Side-chain substitutions in an antibody Fv directed at a surface-adhesin protein E-like domain

The target is a Burkholderiales protein containing a surface-adhesin protein E-like domain, and the sequence studied may represent only one domain of it.

Target sequence: MTQKIKTLLASAGLFGTLLAAAPVHAENWQSLGGSDQSELLIDTDSIVESGGIREAWSLWNFKEARENKGDTGFPTLKSYKDLHQYNCKAGSMKLVREIIYADSDGKGDKRDHSDALKGMEFSKPKPVSVGEAMLQAVCGFELKK

Starting Fv: VH: QVQLQESGPGLVKPSETLSLTCTVSGFSVSSRNSHWVRQAPGKGLEWLGVIITLGGKVYNTPFTSRLTISVDTSKNQFSLKLSSVTAADTAVYYCARGNNKYLDHWGQGTLVTVSS VL: EIVLTQSPDFQSVTPKEKVTITCRASQSDDYSVHWYQQKPDQSPKLLIKHTSTLESGIPSRFSGSGSGTDFTLTINSLEAEDAATYYCQQSYFAYWTFGQGTKLEIK

Predicted starting complex, target first:
Amino acid sequence: MTQKIKTLLASAGLFGTLLAAAPVHAENWQSLGGSDQSELLIDTDSIVESGGIREAWSLWNFKEARENKGDTGFPTLKSYKDLHQYNCKAGSMKLVREIIYADSDGKGDKRDHSDALKGMEFSKPKPVSVGEAMLQAVCGFELKK
Amino acid sequence: QVQLQESGPGLVKPSETLSLTCTVSGFSVSSRNSHWVRQAPGKGLEWLGVIITLGGKVYNTPFTSRLTISVDTSKNQFSLKLSSVTAADTAVYYCARGNNKYLDHWGQGTLVTVSS
Amino acid sequence: EIVLTQSPDFQSVTPKEKVTITCRASQSDDYSVHWYQQKPDQSPKLLIKHTSTLESGIPSRFSGSGSGTDFTLTINSLEAEDAATYYCQQSYFAYWTFGQGTKLEIK
């Protein structure tokens, strides 16, 4: 279900205990490339803007399972999703949520690591970095009204 | 058959904007990543930037303040604008298509001279 | 920040010789290299993708190999039409870089 319609006011498929007017979003993954062993994707349908700040989900996919250090109950992962906020005017970004997954494509058993992200601040990514590529891709994306 | 063809002025004055269009045929511009690459006379290839199939844009770092790449799907075209040009921007400009790894088709290239 | 350094910059070669061109990446990674051929006054043409896979229509005298930081383009039994400049290339999360080029001329 790919949908660019962002006018739905309630979501039956979302986990929100929350707020009226949340749009129903469908995933639409744009690859930014990667190595032979990993790929980074941006969910272009998740891009929203409020108060001069954009948010977007990204997905890291790994060809091989990777060690999840220090967590014997969740020892390996093959993908994770990150939610970043982007201040496009300042050219800065911060990680606000992260969910790890046992299988590729954001599937399988999962664990939310977002509590460790309290206190993160916006920072400007280094030139020619993964962060700069994400910032360019998200901030340069043309949103439909 | 896949073709890409650059068009635009071959002479641009310093401080003005270089503007080129790539017209593609044999595929939809929206189905592949669209790149601009240039080559100064006697020099190697320099990647300028890409517009990716779903609309994301990534520019080579020296060009982020001067470069705009855009797509017109109705005309099956993508374009380049490079502002504030100098003699250092004199080059053959190529449009190319690809995926996230390599460029499989290139245009013929067009020489743009920035005369001081 | 990936820099691709080719060697040699220039080589004068005899037909039928085996020619080897190298490409060295500044960082060790899991990235493939891709090779392009540019004949005089022509646009570049994709020659080898994913380090070792020949593009359709490319003669079998061309081959590629390598891993880590060191990659090689080989031309077995060079032909006169192979006189060209050769470029290696990598992509790094939508950023693209080319080597400086290796020019081959026929003696």

The site combines a strand and loop running from Gln30 to Gln37 with a helical surface around Glu132, Ala133 and Gln136. Antibody residues are marked VH or VL, whereas unmarked residues belong to the target, and numbering is sequential along each chain. All structures and binding effects described here are computed predictions, and experiments might show otherwise. Each design is compared with its parent, the best design up to that point.

1. VL Asp30→Leu replaces a CDR-L1 residue that rests against Gln37 and shares a main-chain hydrogen bond with Asp36. The resulting Fv is predicted to be a far looser binder than the parent and is set aside. No reliable bound arrangement emerges. Since leucine could in principle keep the main-chain bond, the cause is uncertain, although a hydrophobic side chain may suit this polar loop poorly.

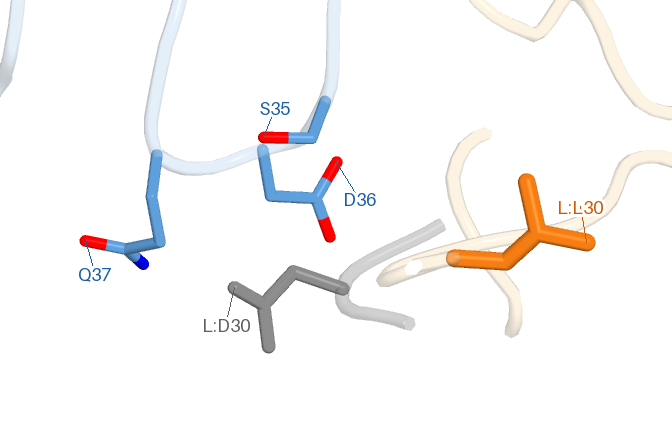
VL Asp30→Leu beside Ser35, Asp36 and Gln37, with the old side chain gray, the new one orange and target residues blue. In every panel, a dashed line is a polar contact in that particular model; the text counts only contacts that most of the models share.

2. VH Lys57→Gly removes a CDR-H2 side chain at a position that only grazes Gln136, Ala137 and Gly140. The substitution is predicted to be affinity-reducing, and the parent stands. VH Leu54 loses its contacts with Asn28 and Gln30, although VH Val58 gains Ala137 and VH Asn100 bonds to Glu39. The flexibility of glycine may unsettle the neighbouring part of the loop.

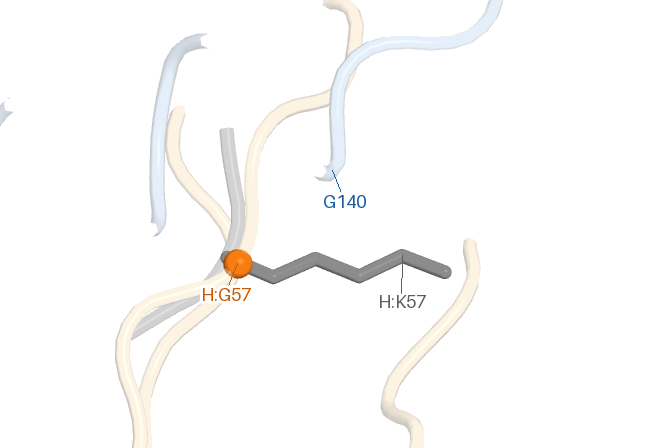
VH Lys57→Gly, shown with Gly140.

3. VH Lys57→Val places a short, branched side chain at the same lightly engaged position. In this variant the modelled interaction is weakened, so lysine stays. VH Leu54 and VH Gly55 lose their main-chain bonds to Gln30, while VH Thr53 gains a bond to it. Flexibility alone cannot explain both results, which suggests that a long, basic residue helps to seat the loop.

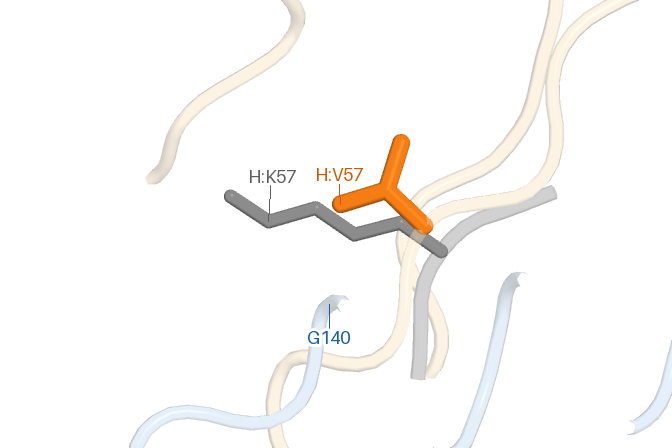
VH Lys57→Val, shown with Gly140.

4. VL Phe93→Pro replaces a CDR-L3 ring lying against Gly33, Gly34, Leu40, Trp60 and Val130. According to the model, this probably lowers affinity greatly, and the parent is retained. The complex can no longer be placed with confidence. Besides removing the ring, proline restricts the backbone and may disturb the adjacent main-chain bond between VL Ala94 and Leu32.

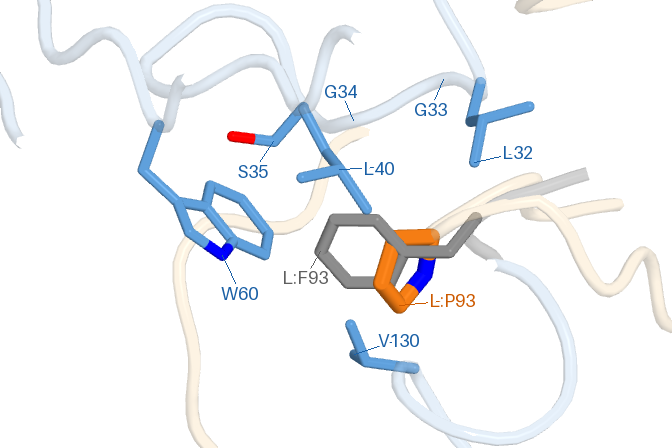
VL Phe93→Pro among Leu32, Gly33, Gly34, Leu40, Trp60 and Val130.

5. VH Gly56→Leu adds a side chain where CDR-H2 offers only a main-chain bond to Gln30. The result is a far tighter predicted binder, which becomes the parent. Leucine keeps that bond and settles among Gln30, Leu32, Ile42, Thr44, Ala137 and Phe141, while VH Thr53 bonds to Gln30 and VH Lys57 to the Gly140 backbone. The gain probably comes from filling a largely hydrophobic patch between strands and helix that glycine leaves uncovered.

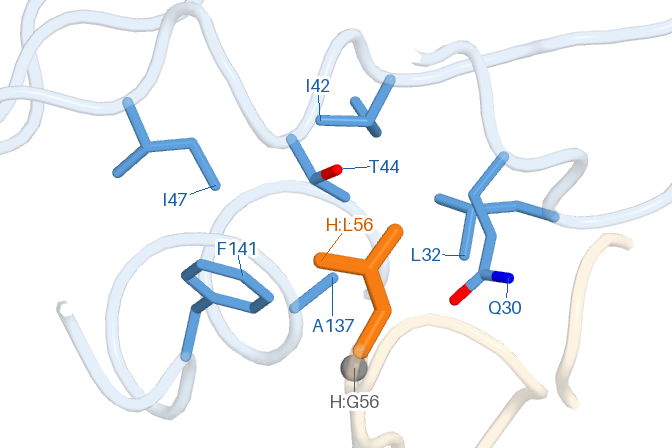
VH Gly56→Leu with Gln30, Leu32, Ile42, Thr44, Ala137 and Phe141.

6. VH Leu54→Lys alters a residue that contacts Asn28 and Gln30 and bonds to the latter through its backbone. The prediction classes it as affinity-enhancing, and it is carried forward. Lysine still lies against Gln30, but VH Ile52 and VH Leu56 lose some packing, so the contacts do not explain the gain. A charged side chain may simply suit this polar edge better.

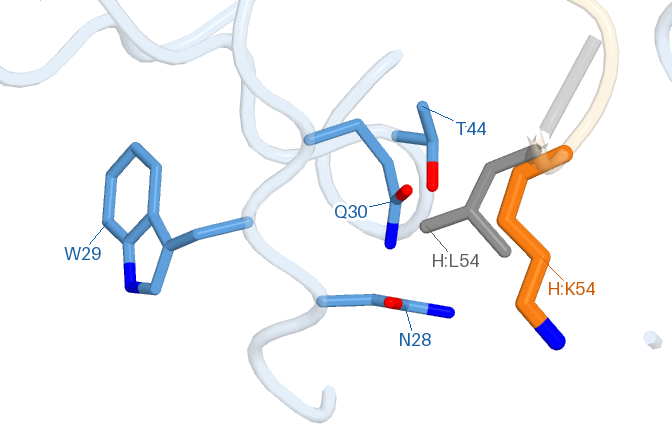
VH Leu54→Lys near Asn28, Trp29, Gln30 and Thr44.

7. VH Ser30→Thr/VH Lys54→Leu/VH Leu56→Ala changes, respectively, a residue without stable contacts, one touching Gln30, and one lodged against Ile42, Thr44, Ala137 and Phe141. The computed interaction is weakened, and the parent is kept. The restored VH Leu54 regains Asn28, but VH Ala56 reaches only Ala137, and VH Lys57 loses its bond to Gly140. Both the smaller side chain and the reversal of design 6 plausibly contribute, in shares that cannot be separated.

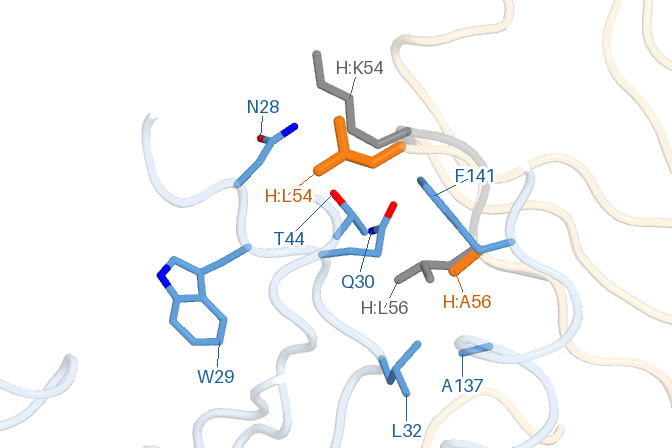
VH Lys54→Leu/VH Leu56→Ala with Asn28, Gln30, Thr44, Ala137 and Phe141.

8. VH Val58→Phe enlarges a CDR-H2 residue in marginal contact with Leu32, Ala133, Gln136 and Ala137. The model indicates that this probably lowers affinity, and valine remains. The ring meets Ala133, but hydrogen bonds are lost from VH Lys57 to Gly140, VH Lys101 to Gly34 and VL Tyr95 to Glu132. That tyrosine bonds instead to the backbones of Ser129 and Ala133, suggesting that the extra bulk shifts the wider interface.

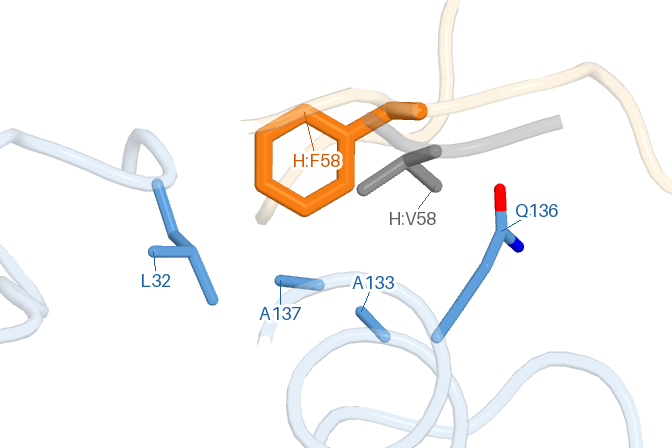
VH Val58→Phe beside Leu32, Ala133, Gln136 and Ala137.

9. VH Ile52→Tyr/VL Tyr95→Phe/VL Trp96→Phe involves CDR-H2 and CDR-L3. The isoleucine touches Leu32, and the tryptophan has no lasting contact. VL Tyr95 lies on Val128, Glu132 and Ala133 and bonds to Glu132 and Gln136. The combination gives a tighter predicted binder and becomes the parent. VH Tyr52 spans Gln30 and Leu32, VH Thr53 adds a main-chain bond to Gln30, and VH Lys54 bonds to Asn28. VL Phe95 keeps the packing without the hydrogen bonds. Closer engagement of CDR-H2 may be responsible, although no substitution is isolated.

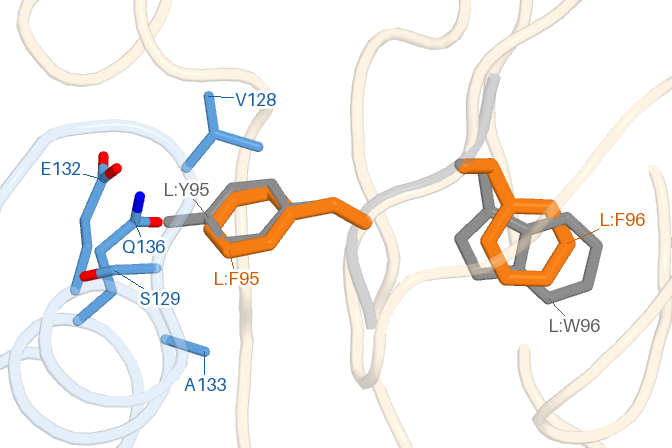
VL Tyr95→Phe/VL Trp96→Phe with Val128, Ser129, Glu132, Ala133 and Gln136.

10. VH Gly55→Ile/VL Phe93→Thr/VL Phe95→Tyr alters a glycine that brushes Phe141, the ring covering Gly33, Gly34, Leu40, Trp60 and Val130, and the ring on Val128, Glu132 and Ala133. The modelled interaction is roughly preserved, and the parent is unchanged. VH Ile55 remains peripheral, VL Thr93 retains only Leu40 and Val130, and VL Tyr92 loses Ser129 and Val130. VL Tyr95 recovers its bonds to Glu132 and Gln136, perhaps offsetting these losses. An aromatic ring at VL position 93 thus seems dispensable in this combination, pointing to backbone distortion in design 4.

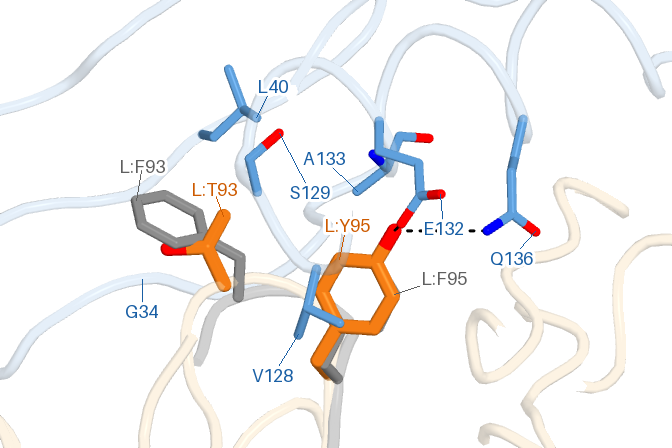
VL Phe93→Thr/VL Phe95→Tyr with Gly34, Leu40, Val128, Glu132, Ala133 and Gln136.

11. VH Lys101→Tyr replaces a CDR-H3 residue that hydrogen-bonds to the backbones of Gly34 and Ser35. By the model's estimate, affinity probably changes little, and the substitution is not adopted. Tyrosine leans on Gly33 instead, so either packing compensates for the bonds or they contribute little.

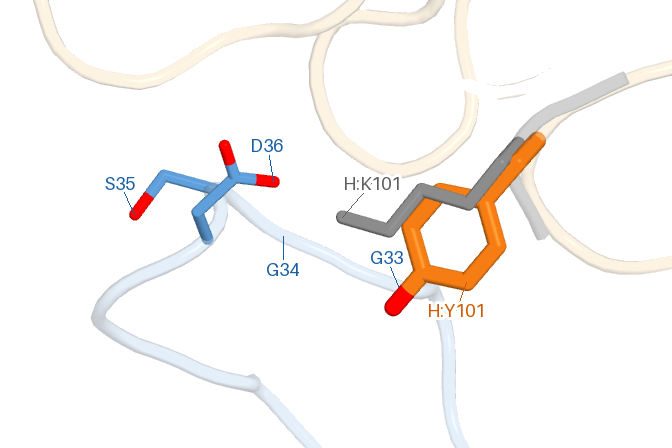
VH Lys101→Tyr alongside Gly33, Gly34, Ser35 and Asp36.

12. VH Lys101→Ser shortens the same partner of Gly34 and Ser35. This Fv is expected to bind about as tightly as the parent, which is retained. Serine makes no persistent contact, so compensation by packing appears unnecessary. The lysine's bonds probably offer little advantage over bonds to water.

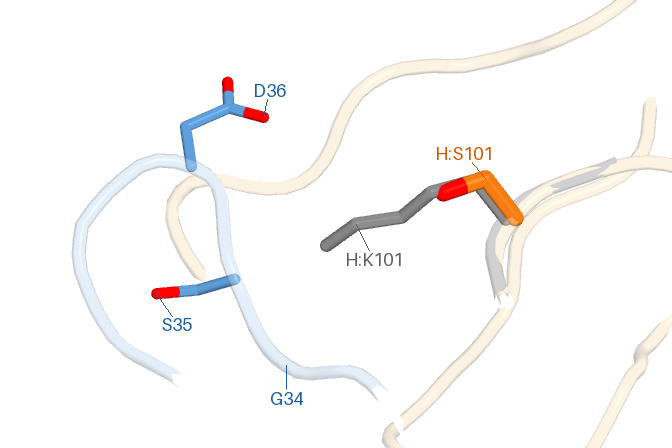
VH Lys101→Ser alongside Gly34, Ser35 and Asp36.

13. VL Phe95→Trp enlarges the ring resting on Val128, Glu132 and Ala133. It is computed to be essentially affinity-neutral, and phenylalanine stays. Tryptophan holds the same partners and bonds to the Ser129 backbone, while VH Asn100 loses Leu32 and VL Tyr92 loses Ser129. The shared aromatic packing seems to matter more than an added hydrogen bond.

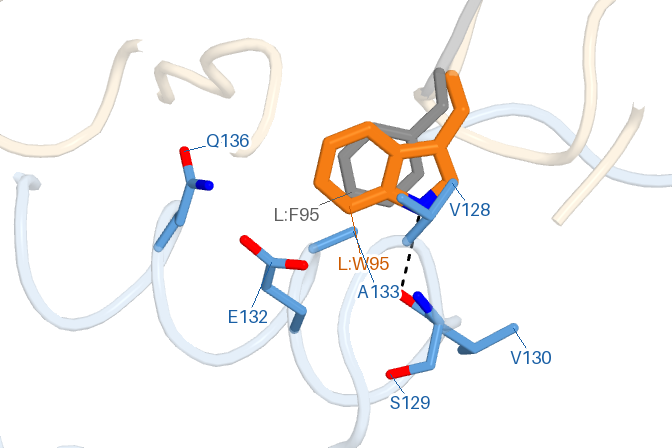
VL Phe95→Trp with Val128, Ser129, Val130, Glu132, Ala133 and Gln136.

14. VH Ser30→Thr/VH Lys57→Arg/VL Val33→Ala changes the lysine bonded to the Gly140 backbone and two residues lacking stable target contacts. The predicted interaction is about the same, and the parent stands. Arginine keeps the bond and adds a salt bridge to Glu142, while the other two remain unengaged. The cost of desolvating the charges may cancel the benefit, although the accompanying substitutions could mask an effect.

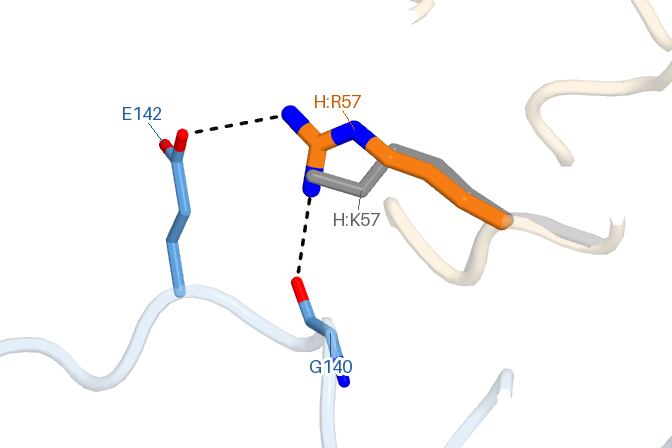
VH Lys57→Arg with Gly140 and Glu142.

The best design overall is design 9, which is predicted to bind far more tightly than the starting Fv through a confidently modelled interface. It carries VH Ile52→Tyr/VH Leu54→Lys/VH Gly56→Leu/VL Tyr95→Phe/VL Trp96→Phe.

Final Fv: VH: QVQLQESGPGLVKPSETLSLTCTVSGFSVSSRNSHWVRQAPGKGLEWLGVIYTKGLKVYNTPFTSRLTISVDTSKNQFSLKLSSVTAADTAVYYCARGNNKYLDHWGQGTLVTVSS VL: EIVLTQSPDFQSVTPKEKVTITCRASQSDDYSVHWYQQKPDQSPKLLIKHTSTLESGIPSRFSGSGSGTDFTLTINSLEAEDAATYYCQQSYFAFFTFGQGTKLEIK

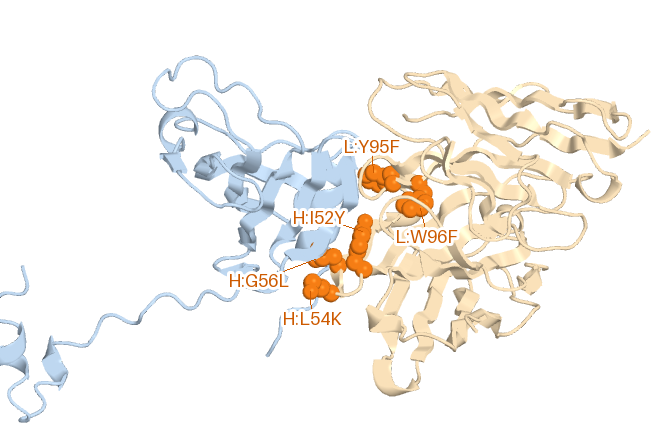
The whole final complex, with the target pale blue, the Fv pale orange and side chains that differ from the start as orange spheres.

The predictions favor, above all, a hydrophobic side chain such as leucine at VH position 56, covering Ile42, Thr44, Ala137 and Phe141. Around it they prefer lysine to leucine at VH 54, a long basic residue at VH 57 and a compact one at VH 58. VH Tyr52 is supported only together with VL Phe95 and VL Phe96. The light chain contributes an aromatic ring at VL 95 against the helix, packing from VL 93 onto Leu40 and Val130, and main-chain bonds from VL Asp30 to Asp36 and from VL Ala94 to Leu32. VH 101 tolerates quite different side chains. The models argue against leucine at VL 30, proline at VL 93, glycine at VH 56, glycine or valine at VH 57 and phenylalanine at VH 58, and they suggest that covering the hydrophobic patch is worth more than adding peripheral polar contacts.